Side-chain preferences of a nanobody against a SnoaL-like protein

The target is a SnoaL-like domain-containing protein from Sphingomonadaceae: MTNPAARRAHLRTLFSTLIEAYGNKDFDTFARYVHAEAEFDWPYLPIPDFPDRMVGRDAFIATSRAGMEDCDGYHHTVDRFYDMADPDTMLVEYHSGTVLRSSGKRYANKYLGILRFEGDLVVYWREYVNPLPIIEAFGLGFQNEALAEQRT

The starting binder is a 123-residue nanobody: QVQLVESGGGLVQAGGSLRLSCTASGRTESLLGMAWFRQAPGKERDRVSAIMLHVDNTWYHDSVKGRFTISRDNAKNTVYLQMNSLKPEDTAVYYCAAIKGFFLSLEESYPYWGQGTQVTVSS

Here is the predicted structure of the unmutated complex.
């Protein structure tokens, strides 16, 4: 019989490995812990016309690889895990920080993740983001300038 | 650096069809999306259609839904706009544009543009 505490500890080590790999653009290591048909979603993603849900590890990695070309990676760090009654479900807080090469702008964010595992593989990952840092770092300069002027 | 080369424009009768092509070259691995814009004489430039390059996601302006289809061939770094049931109102210079960022809806977020190709629809 699997001890729930031991299962949680195992998955927490797995997640810490995969999120550090992802945040540093090590997609080969990341892929080892993600199911080929994994589902990802972002309920509050602030990006019009961009999908807030994806199915498929390879599509997610291809999008991430292209989206991170302007930096060395997001440099994710785990902050805190929470015990869930189901040891295969994970609730985790983590954060990121980087500097974008093209603009010199800082991007940092804090995340709440809800994940589900089957064996050693992520099969579901919901990520709650702070939308304001995304808009400020990746949005248009005109839009950012207009918002800054309005705050006076 | 990314360069975009459009082709496929021309003169066609109302009700006809054309297919525009846009081939990207250079450092294309960082592109997240491509779009077609059009500008008729005396009008503002409008986004006609957009496509993401790594996920199945497309967008169409209401005036072209059901008539135009955007598609991609990633092996050829090429995006297509199939334009069917063309109307005189579709007459414009059509521009291919490409984006590295996530805000495909905002014209000013597209750093790379083709030269434009004329589409003329006669009545």
């Amino acid at each position: 019989m699997t001890n729930p505490a031991a299962r949680r500890a195992h998955l927490r080590t797995l997640f810490s490995t995969l999120i550090e790999a992802y945040g540093n653009k090590d997609f080969d290591t990341f892929a080892r812990y993600v199911h080929a048909e994994a589902e990802f979603d972002w309920p509050y993603l602030p990006i019009p016309d961009f999908p807030d849900r994806m199915v498929g590890r390879d599509a997610f990695i291809a999008t991430s690889r292209a989206g991170m070309e302007d930096c060395d990676g997001y440099h994710h760090t785990v902050d805190r895990f929470y015990d869930m009654a189901d040891p295969d479900t994970m609730l985790v807080e983590y954060h990121s920080g980087t500097v974008l090469r093209s603009s010199g702008k800082r991007y940092a964010n804090k995340y709440l993740g809800i994940l589900r595992f089957e064996g050693d593989l992520v099969v579901y990952w919901r990520e709650y983001v702070n939308p304001l840092p995304i808009i400020e770092a990746f949005g248009l300069g005109f839009q950012n300038e207009a918002l800054a002027e309005q705050r006076t | 650096q990314v360069q975009l080369v459009e082709s496929g424009g021309g003169l066609v009768q109302a009700g006809g069809s054309l297919r525009l092509s846009c081939t990207a070259s250079g450092r294309t691995e960082s592109l997240l999306g491509m779009a077609w814009f059009r500008q008729a004489p005396g009008k503002e430039r409008d986004r006609v259609s957009a496509i993401m390059l790594h996920v199945d996601n497309t967008w169409y302006h209401d005036s072209v839904k059901g008539r135009f289809t955007i598609s991609r061939d990633n092996a050829k770094n090429t995006v297509y706009l199939q334009m069917n049931s063309l109307k005189p109102e579709d007459t414009a210079v059509y521009y291919c544009a490409a984006i590295k960022g996530f805000f495909l809806s905002l014209e000013e977020s597209y750093p790379y543009w083709g030269q434009g190709t004329q589409v003329t629809v006669s009545s």

Numbering is sequential along each chain and follows no antibody scheme. Every structure and every statement about binding comes from computation, not measurement.

The site comprises the target's Ile47–Pro51 loop, strand residue Met54, the Ala59–Met68 helix with neighbouring Glu69 and Tyr74, and the Phe138–Leu140 segment. Initially, the binder's CDR1 lies against the helix, CDR2 spans loop and helix, and framework Arg47 forms a salt bridge with target Asp49. CDR3 presents Phe102, Phe103 and Leu106 to a largely hydrophobic surface.

1. The predicted consequence of Leu31Ile+His54Tyr is weakened binding. Originally, Leu31 in CDR1 grazes target Ala66, and His54 in CDR2 rests against target Ala62 and Thr63. The larger tyrosine may fit poorly against the helix, but the variant cannot be placed reliably, and neither mutation can be blamed alone. The starting design remains the running best.

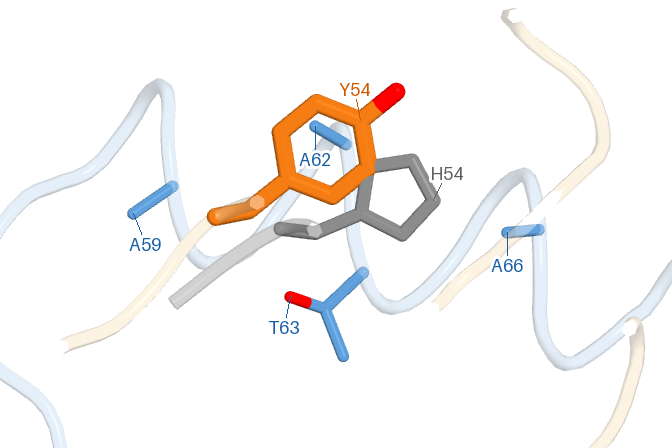
His54Tyr beside target Ala62 and Thr63, with the old side chain gray, the new one orange and target residues blue. Throughout, dashed lines are the polar contacts of just the one model drawn; the discussion ignores those that don't recur across predictions.

2. Leu32Trp+His54Tyr sharply lowers this binder's predicted affinity. Leu32 in CDR1 sits against target Thr63 and Ala66, where an indole may be too bulky. The loss exceeds that of trial 1, which shares Tyr54, casting suspicion on tryptophan, although no dependable complex is available to show a clash. Both mutations are dropped.

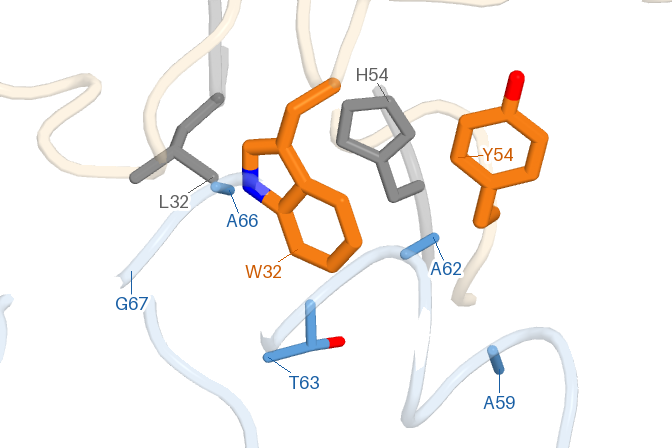
Leu32Trp+His54Tyr near target Ala62, Thr63 and Ala66.

3. The modelled grip of the Phe102Ser variant loosens greatly. In CDR3, Phe102 contacts target Ile47, Phe50, Gly67 and Phe138, linking separate parts of the site. Small, polar serine presumably cannot fill this hydrophobic space, and the variant finds no convincing orientation. Phenylalanine stays.

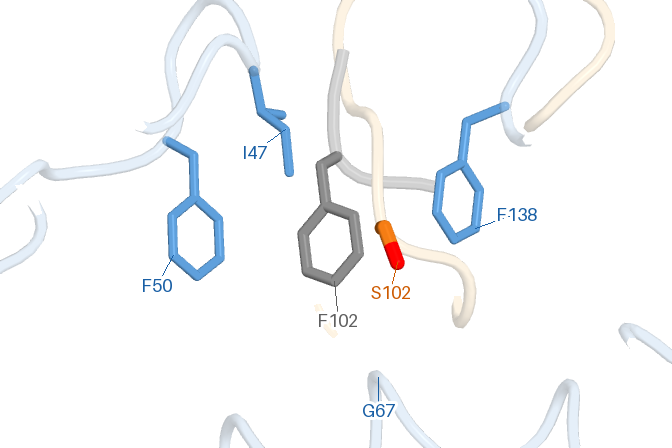
Phe102Ser among target Ile47, Phe50, Gly67 and Phe138.

4. With Ser109Asp, predicted binding comes out far weaker than for the running best. Ser109 in CDR3 only brushes target Leu140, and the variant's placement is uncertain. A charge beside leucine could be unfavorable, but so marginal a contact does not explain the loss. Serine is retained.

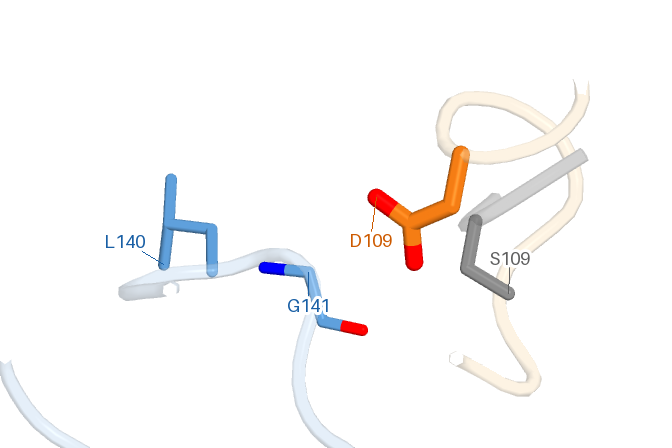
Ser109Asp beside target Leu140 and Gly141.

5. The computed consequence of Ser30Tyr+Leu32Ile is roughly preserved binding. In CDR1, Tyr30 meets target Glu69 as serine did, while Ile32 keeps leucine's contact with target Ala66 but loses Thr63. The mutations may each be neutral or may offset one another, and neither is adopted.

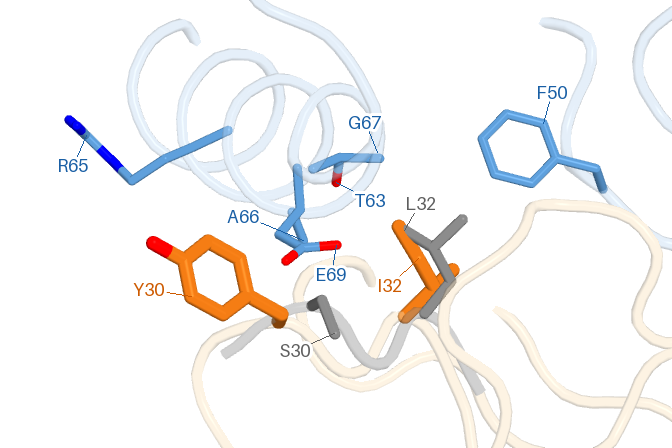
Ser30Tyr+Leu32Ile near target Thr63, Ala66 and Glu69.

6. Phe102Trp greatly raises this binder's predicted affinity. Tryptophan retains the contacts with target Ile47, Phe50, Gly67 and Phe138, and adds hydrogen bonds to the Gly67 backbone and to Tyr74. Elsewhere, binder Leu32, Lys100 and Phe103 gain contacts with target Phe50, Glu69 and Ile134, respectively. The indole probably suits this space because it combines a broad hydrophobic face with an NH donor that phenylalanine lacks. This variant becomes the running best.

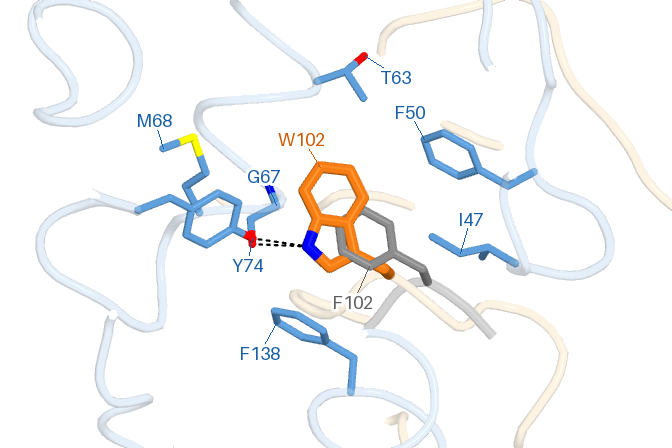
Phe102Trp among target Ile47, Phe50, Gly67, Tyr74 and Phe138.

7. The grip of the Leu32Tyr+Leu106Trp variant is predicted to loosen severely. In the running best, Leu32 touches target Phe50, Thr63 and Ala66, while Leu106 in CDR3 touches target Gly139 and Leu140. Either aromatic replacement might crowd the interface, but no trustworthy arrangement emerges to indicate which. Both leucines stay.

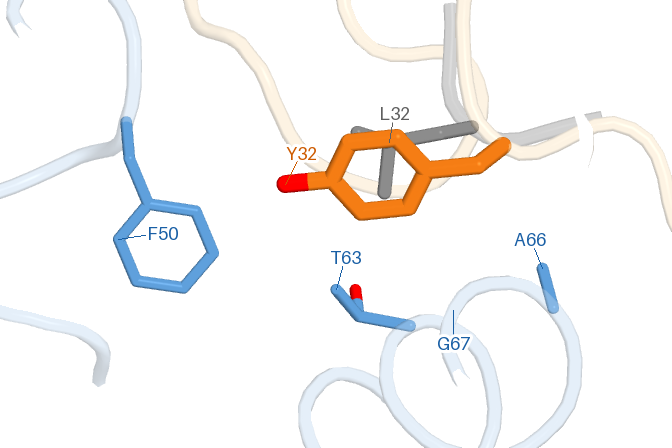
Leu32Tyr beside target Phe50, Thr63 and Ala66.

8. With Phe103Val, modelled binding comes out stronger than for the running best. Phe103 in CDR3 spreads across target Ile47, Pro48, Ile134, Phe138 and Gly139, whereas valine touches only Leu140, and binder Ser105 now reaches target Pro48. The shrinking contact does not itself explain the gain; a compact hydrophobic residue may let CDR3 settle more comfortably. Val103 is carried forward with Trp102.

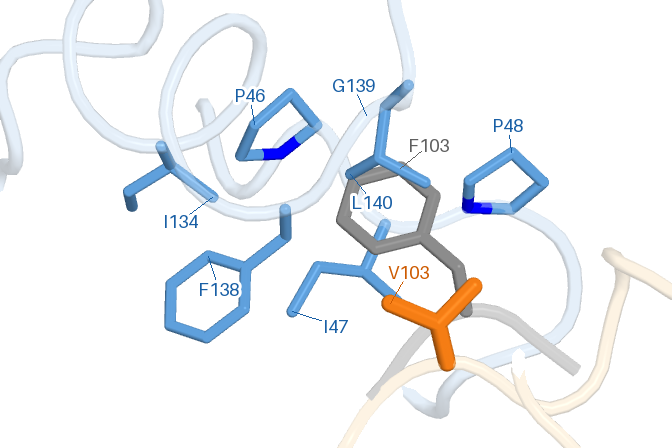
Phe103Val near target Ile47, Pro48, Phe138 and Leu140.

9. The predicted consequence of Ser30Arg+Lys100Ser is strengthened binding. Both positions contact target Glu69 before and after, but Arg30 adds a salt bridge to it, while also lying against the like-charged target Arg65. Binder Leu106 loses contact with target Leu140. Moving a positive charge from CDR3 to CDR1 may serve the glutamate better, although the mutations' contributions cannot be separated. Both join the running best.

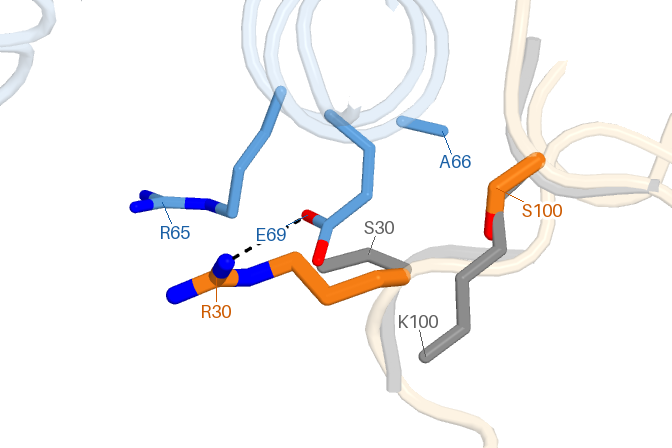
Ser30Arg+Lys100Ser beside target Arg65, Ala66 and Glu69.

10. Gly101Pro drastically lowers this binder's computed affinity. Gly101 in CDR3 makes a main-chain hydrogen bond with the backbone of target Ala66. Proline lacks an amide hydrogen and restricts the backbone, so it may break that bond or displace neighbouring Trp102. The variant has no reliable bound geometry, and glycine is kept.

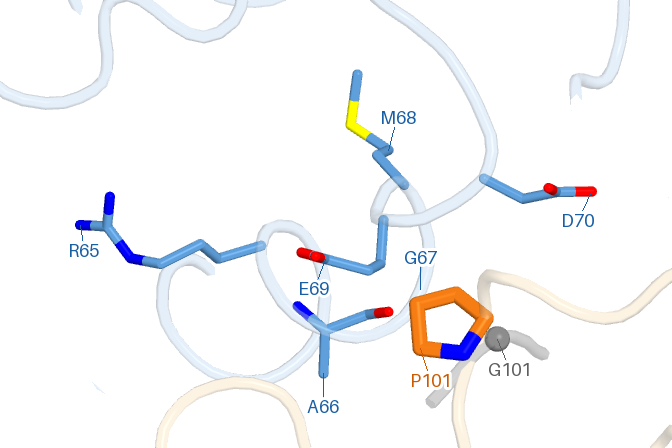
Gly101Pro, laid onto the earlier design's pose, near target Ala66, Gly67 and Glu69.

11. The predicted grip of the Met52Trp+Trp102Phe variant loosens greatly. Met52 in CDR2 contacts target Phe50 and Pro51; tryptophan instead meets Ile47, Asp49 and Phe50 and hydrogen-bonds to the Asp49 backbone. Binder position 102 loses its hydrogen bonds and retains only target Ile47 and Gly67. The nanobody shifts, bringing its Arg27 and Glu29 near target Glu69. Trial 6 suggests that removing Trp102 is costly, but Trp52 may also contribute. Neither mutation is kept.

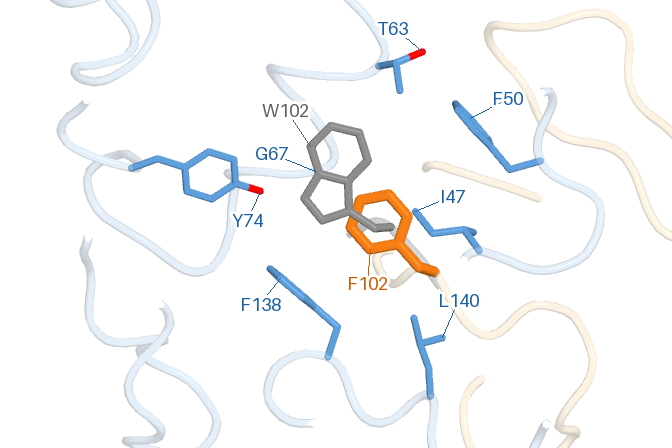
Trp102Phe among target Ile47, Phe50, Gly67 and Tyr74.

12. With Val103Trp, computed binding comes out far weaker than for the running best. Valine now touches target Phe138 and Leu140. Tryptophan adds Pro46, Ile47, Pro48 and Ile134, but binder Leu32 and Ser105 lose their respective contacts with target Phe50 and Pro48. The bulky ring plausibly disturbs the surrounding fit, and valine remains.

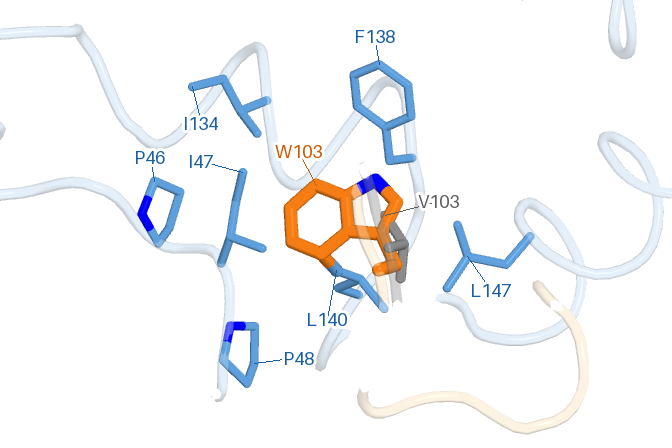
Val103Trp near target Pro46, Ile47, Pro48, Phe138 and Leu140.

13. The modelled consequence of Val55Tyr is essentially preserved binding. In CDR2, valine touches target Met54. Tyrosine also reaches target Pro51 and hydrogen-bonds to the backbone of the target's Arg53 and Val55. These bonds may merely repay the cost of taking polar groups out of water. The running best is unchanged.

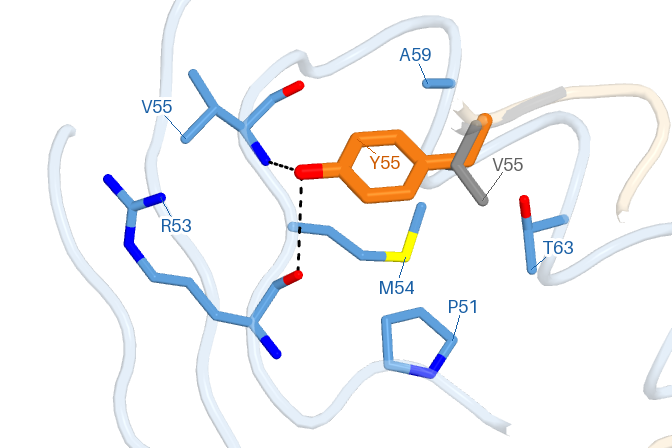
Binder mutation Val55Tyr beside target Pro51, Arg53, Met54 and Val55.

14. Leu32Met keeps this binder's predicted affinity about the same. Methionine reproduces leucine's contacts with target Phe50, Thr63 and Ala66, suggesting that a flexible hydrophobic chain of similar size serves equally well. Leucine is retained.

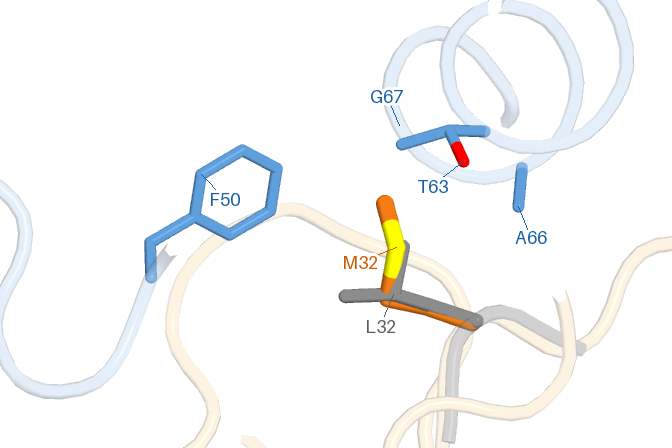
Leu32Met beside target Phe50, Thr63 and Ala66.

15. The computed grip of the Val103Phe variant loosens. Phenylalanine keeps target Phe138, gives up Leu140 and recovers Ile47, Pro48, Ile134 and Gly139. This reversal agrees with trials 8 and 12: compactness here seems to matter more than breadth of contact. Valine stays.

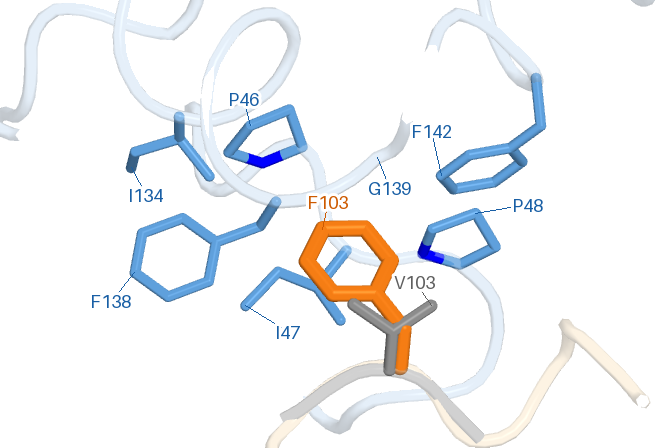
Val103Phe near target Ile47, Pro48, Ile134 and Phe138.

16. With Ser100Met, predicted binding comes out about equal to the running best. Both side chains touch target Glu69 from CDR3, and the longer, nonpolar methionine apparently offers the carboxylate nothing extra. Serine is kept.

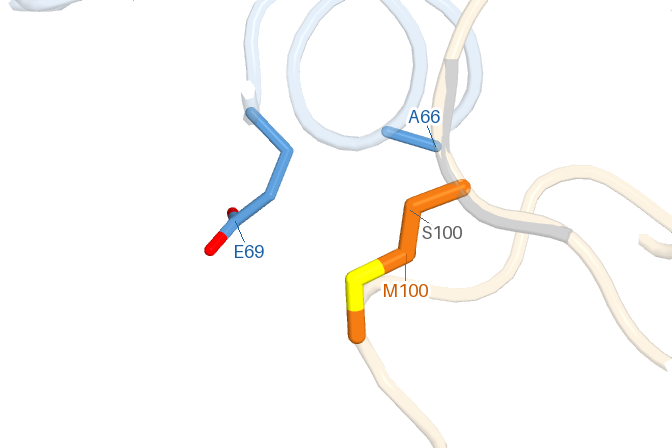
Ser100Met beside target Ala66 and Glu69.

The best design overall emerges from trial 9, carries Ser30Arg+Lys100Ser+Phe102Trp+Phe103Val, and is predicted to bind far more strongly than the start, with a confidently modelled interface.

Its sequence is: QVQLVESGGGLVQAGGSLRLSCTASGRTERLLGMAWFRQAPGKERDRVSAIMLHVDNTWYHDSVKGRFTISRDNAKNTVYLQMNSLKPEDTAVYYCAAISGWVLSLEESYPYWGQGTQVTVSS

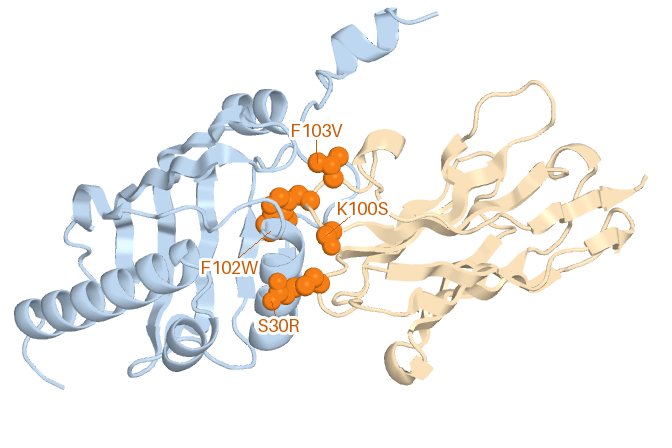
The final complex, with the target pale blue, the binder pale orange and side chains that differ from the start as orange spheres.

Against this target, the predictions favor an interface centred on CDR3. Binder position 102 is best served by tryptophan, which lies among target Ile47, Phe50 and Phe138 and hydrogen-bonds to Gly67 and Tyr74. Beside it, glycine is preferred at 101 and compact valine at 103. Binder Arg30 with Ser100 suits target Glu69, while position 32 accepts a medium-sized hydrophobic residue such as leucine or methionine. Binder Arg47, Asn57 and Trp59 make polar contacts with target Asp49, although no trial tests them.

The predictions disfavor serine at binder position 102, proline at 101, aromatic rings at 103 and aspartate at 109. Large aromatic replacements at 32, 52, 54 and 106 are also suspect, though tested only in pairs. Added contacts alone, as positions 55 and 103 show, do not ensure stronger predicted binding.